The target was an SGNH/GDSL hydrolase family protein from Actinomycetes.

Target sequence: VPDADLVVFFGSRNDDAGYDAVLEGAMEAFAAAEDAAPDAELLVIGPPWVDGNPPATVRASRDAVKAAAKEVGATFVDPLSRGWFAEGKKGLIGSDGVHPTDAGHEYLAEKIEPLISKALK

Starting nanobody, numbered sequentially along the chain: QVQLQESGGGTVQPGGSLKLSCSAAPEFTISKYTMGWFRQAPGQEREFVAGIYRNVDFTYYADSVKGRFTISRDNAMNAVYLQMNSVKAEDTAVYYCAASENPRLSTREERMDYWGQGTQVTVSS

Folding the sequences together gives this model.
Amino acid sequence: VPDADLVVFFGSRNDDAGYDAVLEGAMEAFAAAEDAAPDAELLVIGPPWVDGNPPATVRASRDAVKAAAKEVGATFVDPLSRGWFAEGKKGLIGSDGVHPTDAGHEYLAEKIEPLISKALK
Amino acid sequence: QVQLQESGGGTVQPGGSLKLSCSAAPEFTISKYTMGWFRQAPGQEREFVAGIYRNVDFTYYADSVKGRFTISRDNAMNAVYLQMNSVKAEDTAVYYCAASENPRLSTREERMDYWGQGTQVTVSS
């Protein structure tokens, strides 16, 4: 978005390609954002998980996104270390164990909204 | 005080190759910066050619040179290089080495903090 004041990257939950591939993809996305919106702040939110026990593949993806964000000096927020979804509240994740419910999407919005507000200052 | 100095420019035939070097002064540690090559043809704005990040092994290129030019960095030699292959007449320009303290801004000339003096590359048949 060329005239945005903020570009938000939210870690892909479908990207289990491994550390190197995730790192390269993140760097490509960040470079593209820099080219398209050079004055925008970058807020990078790593991948969340459905509970407090993220698998190694998700942790590797988080580590790769974190490294890419550090490289370009972007703000990085880590849902895994912050314990998103870890409190075990019922009804946030659907019966497939993967997709958030409507309440889960509201939960994510409540977690993300203050990050956006802070980044826009 | 010259922080960055380019060399290796000259005349080359279309389809030929040339390697440019950018040497940094000893007190200027290139591993702390995002480095780039820019160029300016007569009567044109200075444009981005290639860039390389400080820590992550990631390089990026202007579409016009992608697949033909390669940027590289040698931290031990405190130098950055531009290998130019399959050169075309449109590659004729003064080539500048540049460094940025801001990692987000390596593709834009106004975001670069330090510049070399430039080296002329002329592609002629």

All structures and outcomes described here were computed, and none was confirmed by experiment.

The first variant, V56I in the nanobody's CDR2, left predicted binding essentially unchanged. Valine had rested against L23, M27 and E71 in the target's helices and formed a backbone hydrogen bond to E71, whereas isoleucine kept only the packing on E71. New hydrogen bonds elsewhere, including one from binder Y53 to the backbone of target M27, may have offset the loss. The starting design remained the parent.

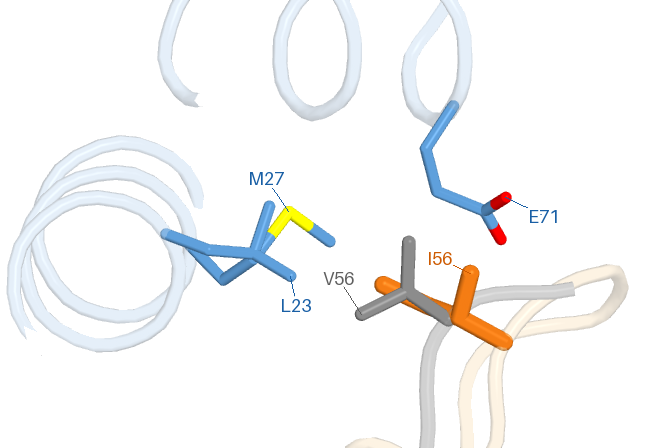
V56I beside target L23, M27 and E71, with the old side chain in gray, the new one in orange and target residues in blue. Dashes in these pictures mark polar contacts in a single prediction; the description keeps to bonds found in a majority of the models.

R104Y, in CDR3, sharply decreased predicted affinity. The arginine had lain against target E34, L42 and V72 and formed a salt bridge with E41. With tyrosine, the nanobody could not be placed reliably on the target. A rigid, neutral ring was probably a poor substitute for a flexible, positive side chain among these acidic residues, and the mutation was discarded.

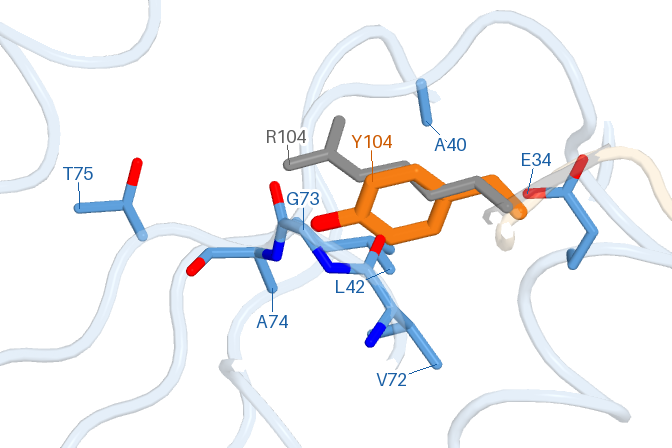
R104Y laid onto the earlier design's pose, near target E34, A40, L42 and V72.

With Y53T in CDR2, predicted binding was improved. Tyrosine had spanned target M27, E71 and V72, while the smaller threonine touched only E71. In CDR3, however, L105 gained packing on target M27 and A31, and P103 on G73, although L105 lost a backbone hydrogen bond to E34 and R104 left V72. Removing the ring may have made room for the leucine on this hydrophobic patch. The variant became the parent.

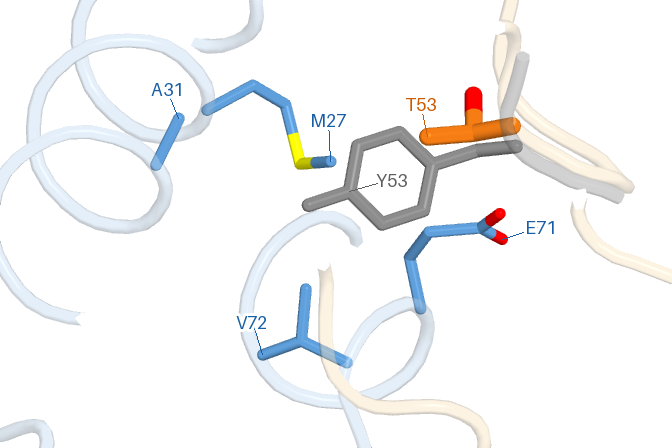
Y53T with target M27, A31, E71 and V72.

The R104V variant was expected to be a weaker binder than this parent, in which the arginine formed a salt bridge with target E34 and a hydrogen bond to the backbone of A40. Valine offered only nonpolar contact with F30, E34 and V72, and neighbouring binder L105 lost its contact with target M27. The new packing apparently did not replace the polar interactions, so arginine was retained.

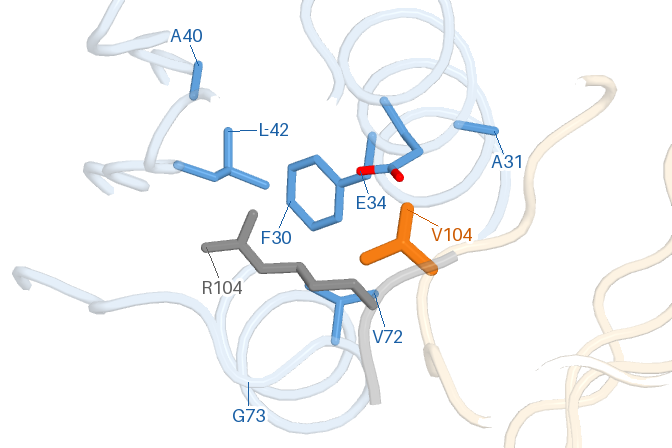
R104V among target F30, E34, A40 and V72.

T53E was predicted to diminish binding severely. The parent's threonine sat against target E71, and glutamate in its place gave no dependable model of the complex. A longer, negative side chain beside that carboxylate would plausibly be repelled, though this could not be checked without a reliable structure. Threonine stayed.

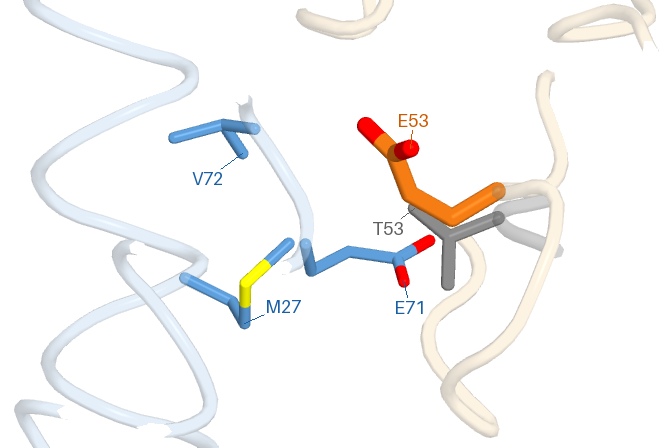
T53E near target M27, E71 and V72.

Predicted affinity was lower with R104S. Serine formed a hydrogen bond to target E34, as did the backbone of binder L105, but the arginine's salt bridge, its packing on E34 and its bond to the A40 backbone were gone. A short, neutral donor seemed to lack the reach and charge that suited this site. The parent was kept.

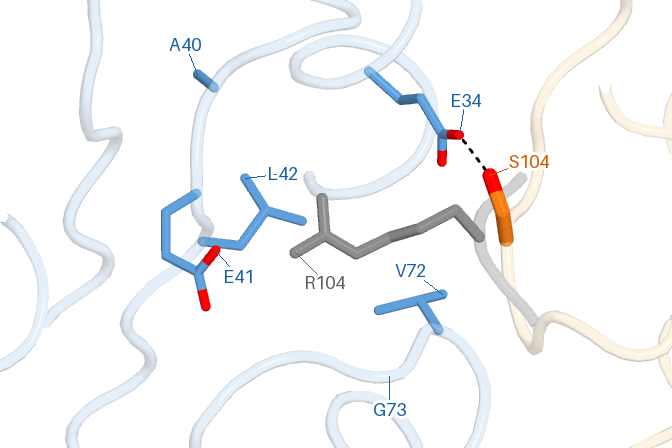
R104S with target E34, A40, E41 and L42.

Introducing V56Q reduced predicted binding. Glutamine lay against target E71 and bonded to it through the backbone, but gave up the valine's contacts with L23 and M27. Nearby, binder N55 lost a hydrogen bond to E71 and F58 lost contact with target E28. The polar amide was probably ill matched to the leucine and methionine surface, and it was not adopted.

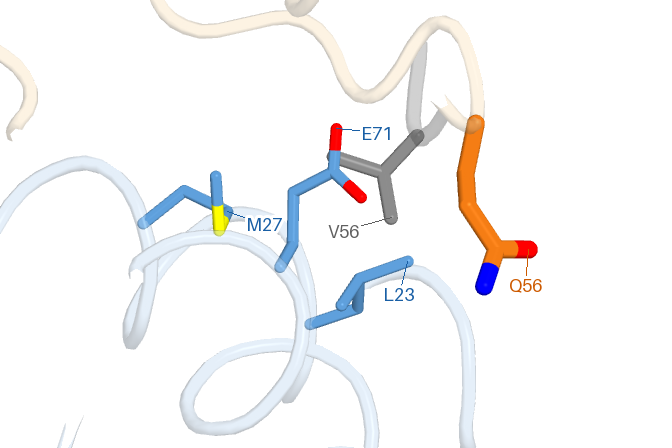
V56Q beside target L23, M27 and E71.

Predicted affinity also decreased with R104I. Like valine, isoleucine nestled against target F30, E34 and V72 while forfeiting the salt bridge to E34 and the hydrogen bond to A40, and binder L105 again lost M27. Aromatic, aliphatic and small polar replacements had all fallen short, suggesting that arginine's combination of length and positive charge mattered. It was left in place.

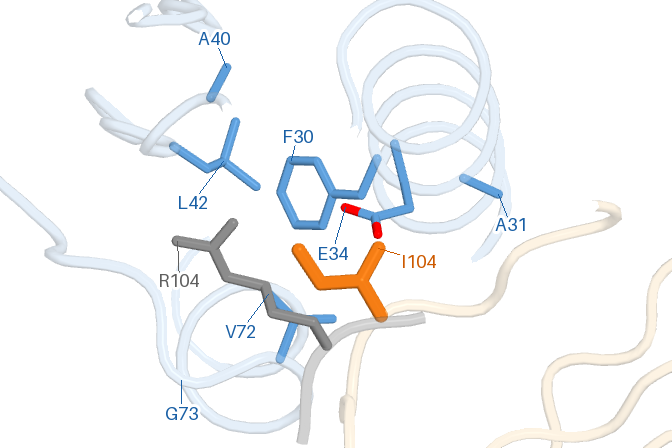
R104I among target F30, E34, A40 and V72.

T53S was predicted to boost binding. Threonine had only leaned on target E71, whereas serine kept that contact and added a hydrogen bond to it. Binder V56 also recovered its backbone hydrogen bond to E71, while P103 lost contact with target G73. Without the methyl group, the hydroxyl may have been freer to turn toward the glutamate. This variant replaced the parent.

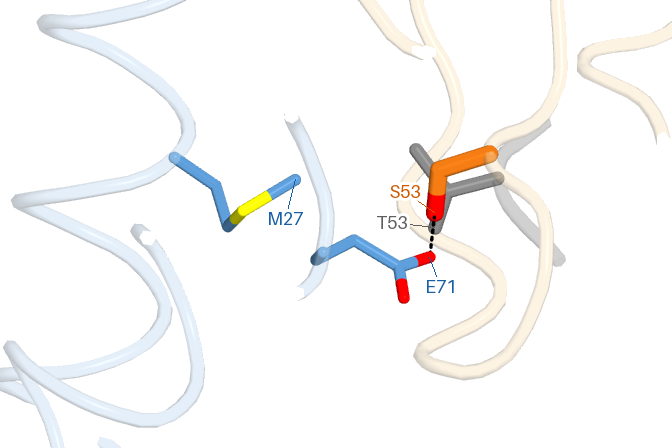
T53S with target M27 and E71.

The CDR3 mutation T107S made no appreciable difference to predicted affinity. Both threonine and serine only grazed target D35, so the methyl group presumably contributed little. A salt bridge between binder R111 and target E34 disappeared without evident cost. The mutation was not carried forward.

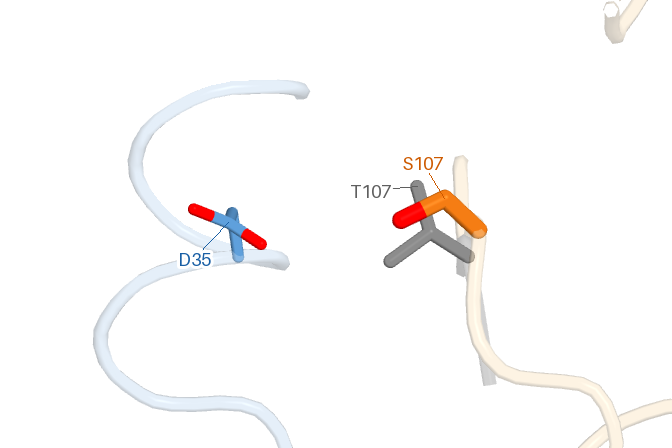
T107S next to target D35.

Predicted binding was likewise unchanged by R111V in CDR3. The arginine had formed salt bridges with target E34 and D39, rested on P38 and hydrogen-bonded to its backbone. Valine made no persistent contact with the target, and binder R104 lost its packing on L42. The contacts did not explain why so large a loss was tolerated, and the parent kept arginine.

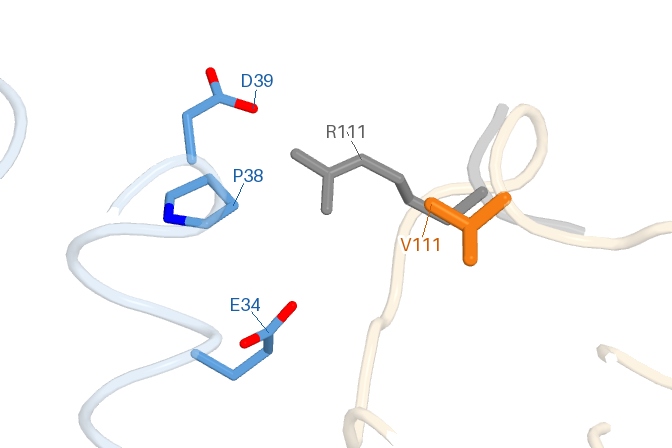
R111V near target E34, P38 and D39.

L105F, also in CDR3, gave a variant expected to bind more weakly. Leucine had covered target M27, A31 and V72, but phenylalanine reached only A31. Binder S53 also lost its hydrogen bond to target E71, and new bonds from S106 and T107 to target D35 did not make up the difference. The flat, bulky ring probably fitted this patch less well than a branched aliphatic chain, and leucine was retained.

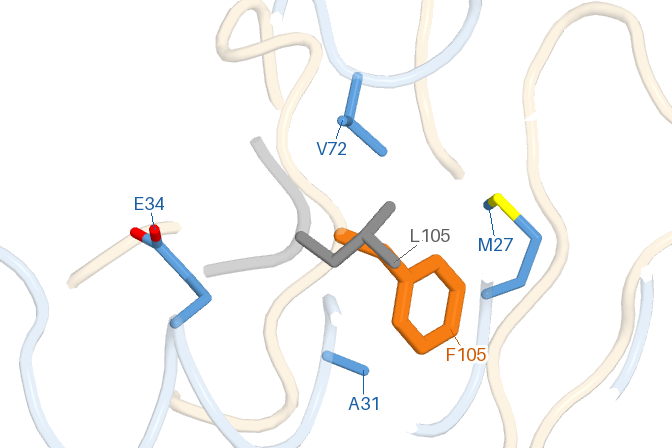
L105F with target M27, A31, E34 and V72.

V56I, now made on the parent carrying S53, increased predicted affinity. Here valine touched target L23 and E71, and isoleucine extended the packing to M27 while preserving the backbone hydrogen bond to E71. The same mutation had been neutral alongside binder Y53, which suggested that the extra carbon became useful once the tyrosine no longer occupied the surface of M27. The variant became the new parent.

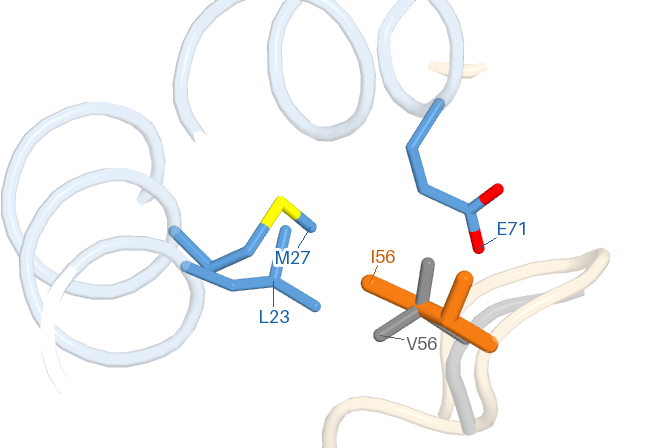
V56I against target L23, M27 and E71.

When L105F was repeated on this parent, predicted binding was greatly reduced. Phenylalanine again kept target A31 and lost M27 and V72. Binder R54 also lost a hydrogen bond to the backbone of target K70, R108 its contact with P38, and R111 its salt bridge with D39, despite a few gains elsewhere. The ring thus appeared to disturb both binding loops, and it was again rejected.

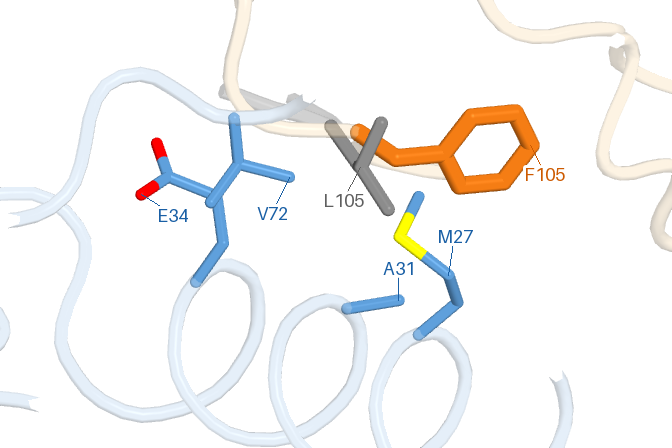
L105F near target M27, A31, E34 and V72.

Predicted affinity was far lower with L105N. Asparagine abandoned the leucine's contacts with target M27, A31 and V72 and merely brushed E34 and P38, while binder R54 lost its hydrogen bonds to the backbone of target K70 and E71. Since asparagine is close to leucine in size, this result and those for phenylalanine implied that the site needed both nonpolar character and the appropriate shape. The parent was unchanged.

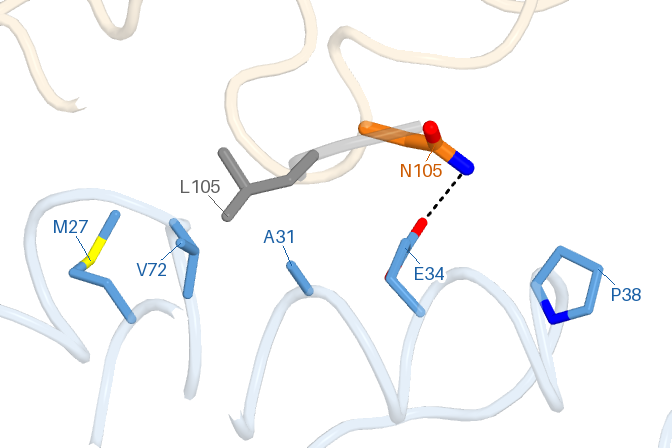
L105N with target M27, A31, E34, P38 and V72.

N55D in CDR2 had no clear effect on predicted binding. Asparagine had hydrogen-bonded to target E71 through both its backbone and its side chain. Aspartate kept only the backbone bond and placed a negative charge near the glutamate. The absence of a penalty suggested that the side-chain bond was dispensable, but the variant offered no gain and was set aside.

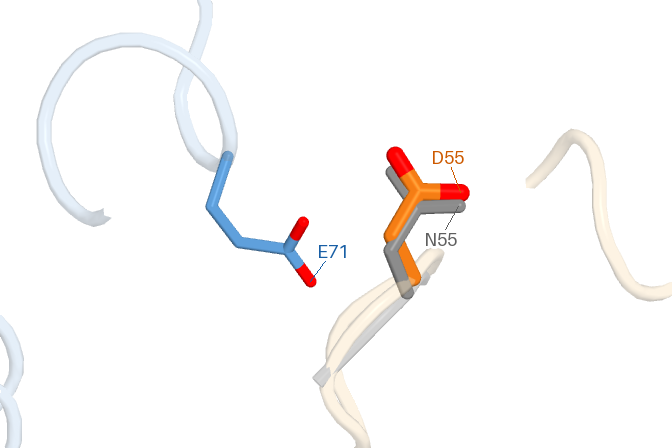
N55D beside target E71.

With R111K, predicted affinity stayed about level. Lysine preserved the packing on target P38 and the salt bridge with D39, losing only the hydrogen bond to the P38 backbone. Because valine had also been tolerated, the result probably reflected an undemanding position more than the conserved charge. Arginine remained.

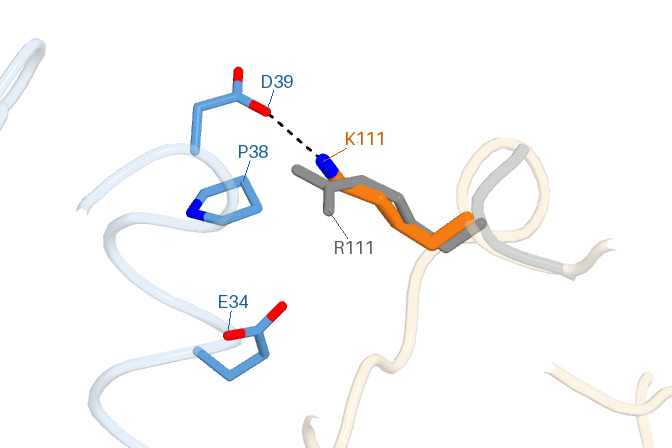
R111K near target E34, P38 and D39.

N55Y was predicted neither to boost nor to diminish binding. Tyrosine, like aspartate, kept the backbone hydrogen bond to target E71 and lost the side-chain one. Tolerance of such different residues pointed to the main chain as the useful part of this position. The mutation was not kept.

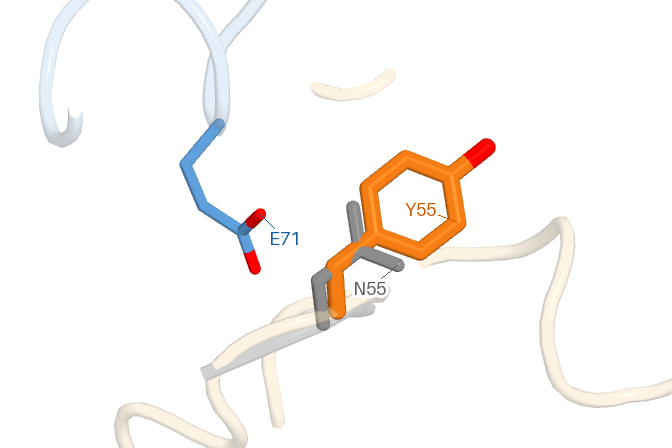
N55Y beside target E71.

The best design overall was therefore Y53S + V56I, with the serine reached by way of threonine. It was expected to be a much stronger binder than the starting nanobody, although its modelled interface was only moderately confident.

Final sequence: QVQLQESGGGTVQPGGSLKLSCSAAPEFTISKYTMGWFRQAPGQEREFVAGISRNIDFTYYADSVKGRFTISRDNAMNAVYLQMNSVKAEDTAVYYCAASENPRLSTREERMDYWGQGTQVTVSS

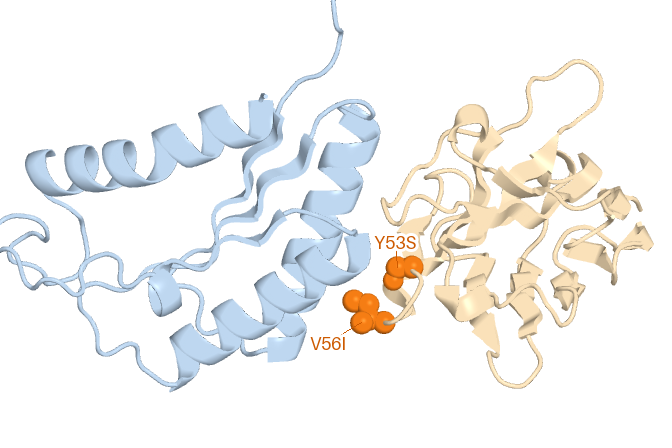
The whole final complex, with the target in pale blue, the binder in pale orange and the side chains of Y53S + V56I as orange spheres.

Taken together, the predictions favored a binder that covered the target's hydrophobic residues L23, M27, A31 and V72 with aliphatic side chains and met the surrounding glutamates with hydrogen-bond donors or positive charge. In CDR3, this meant leucine at 105, lying across target M27, A31 and V72, and arginine at 104, paired with target E34 and reaching the A40 backbone. In CDR2, it meant a small hydroxyl residue at 53, preferably serine, to bond with target E71, and an aliphatic residue at 56, where isoleucine was preferred once serine was present. Binder R54, F58, P103 and R108 also contacted the target but were never varied, so their importance was unknown.

The predictions disfavored a bulky ring or an acid at binder position 53, glutamine at 56, phenylalanine or asparagine at 105, and every uncharged replacement tried at 104. Positions 55, 107 and 111 accepted each substitution tested, even where hydrogen bonds or salt bridges were lost, and were the likeliest places to vary the sequence without lowering predicted affinity.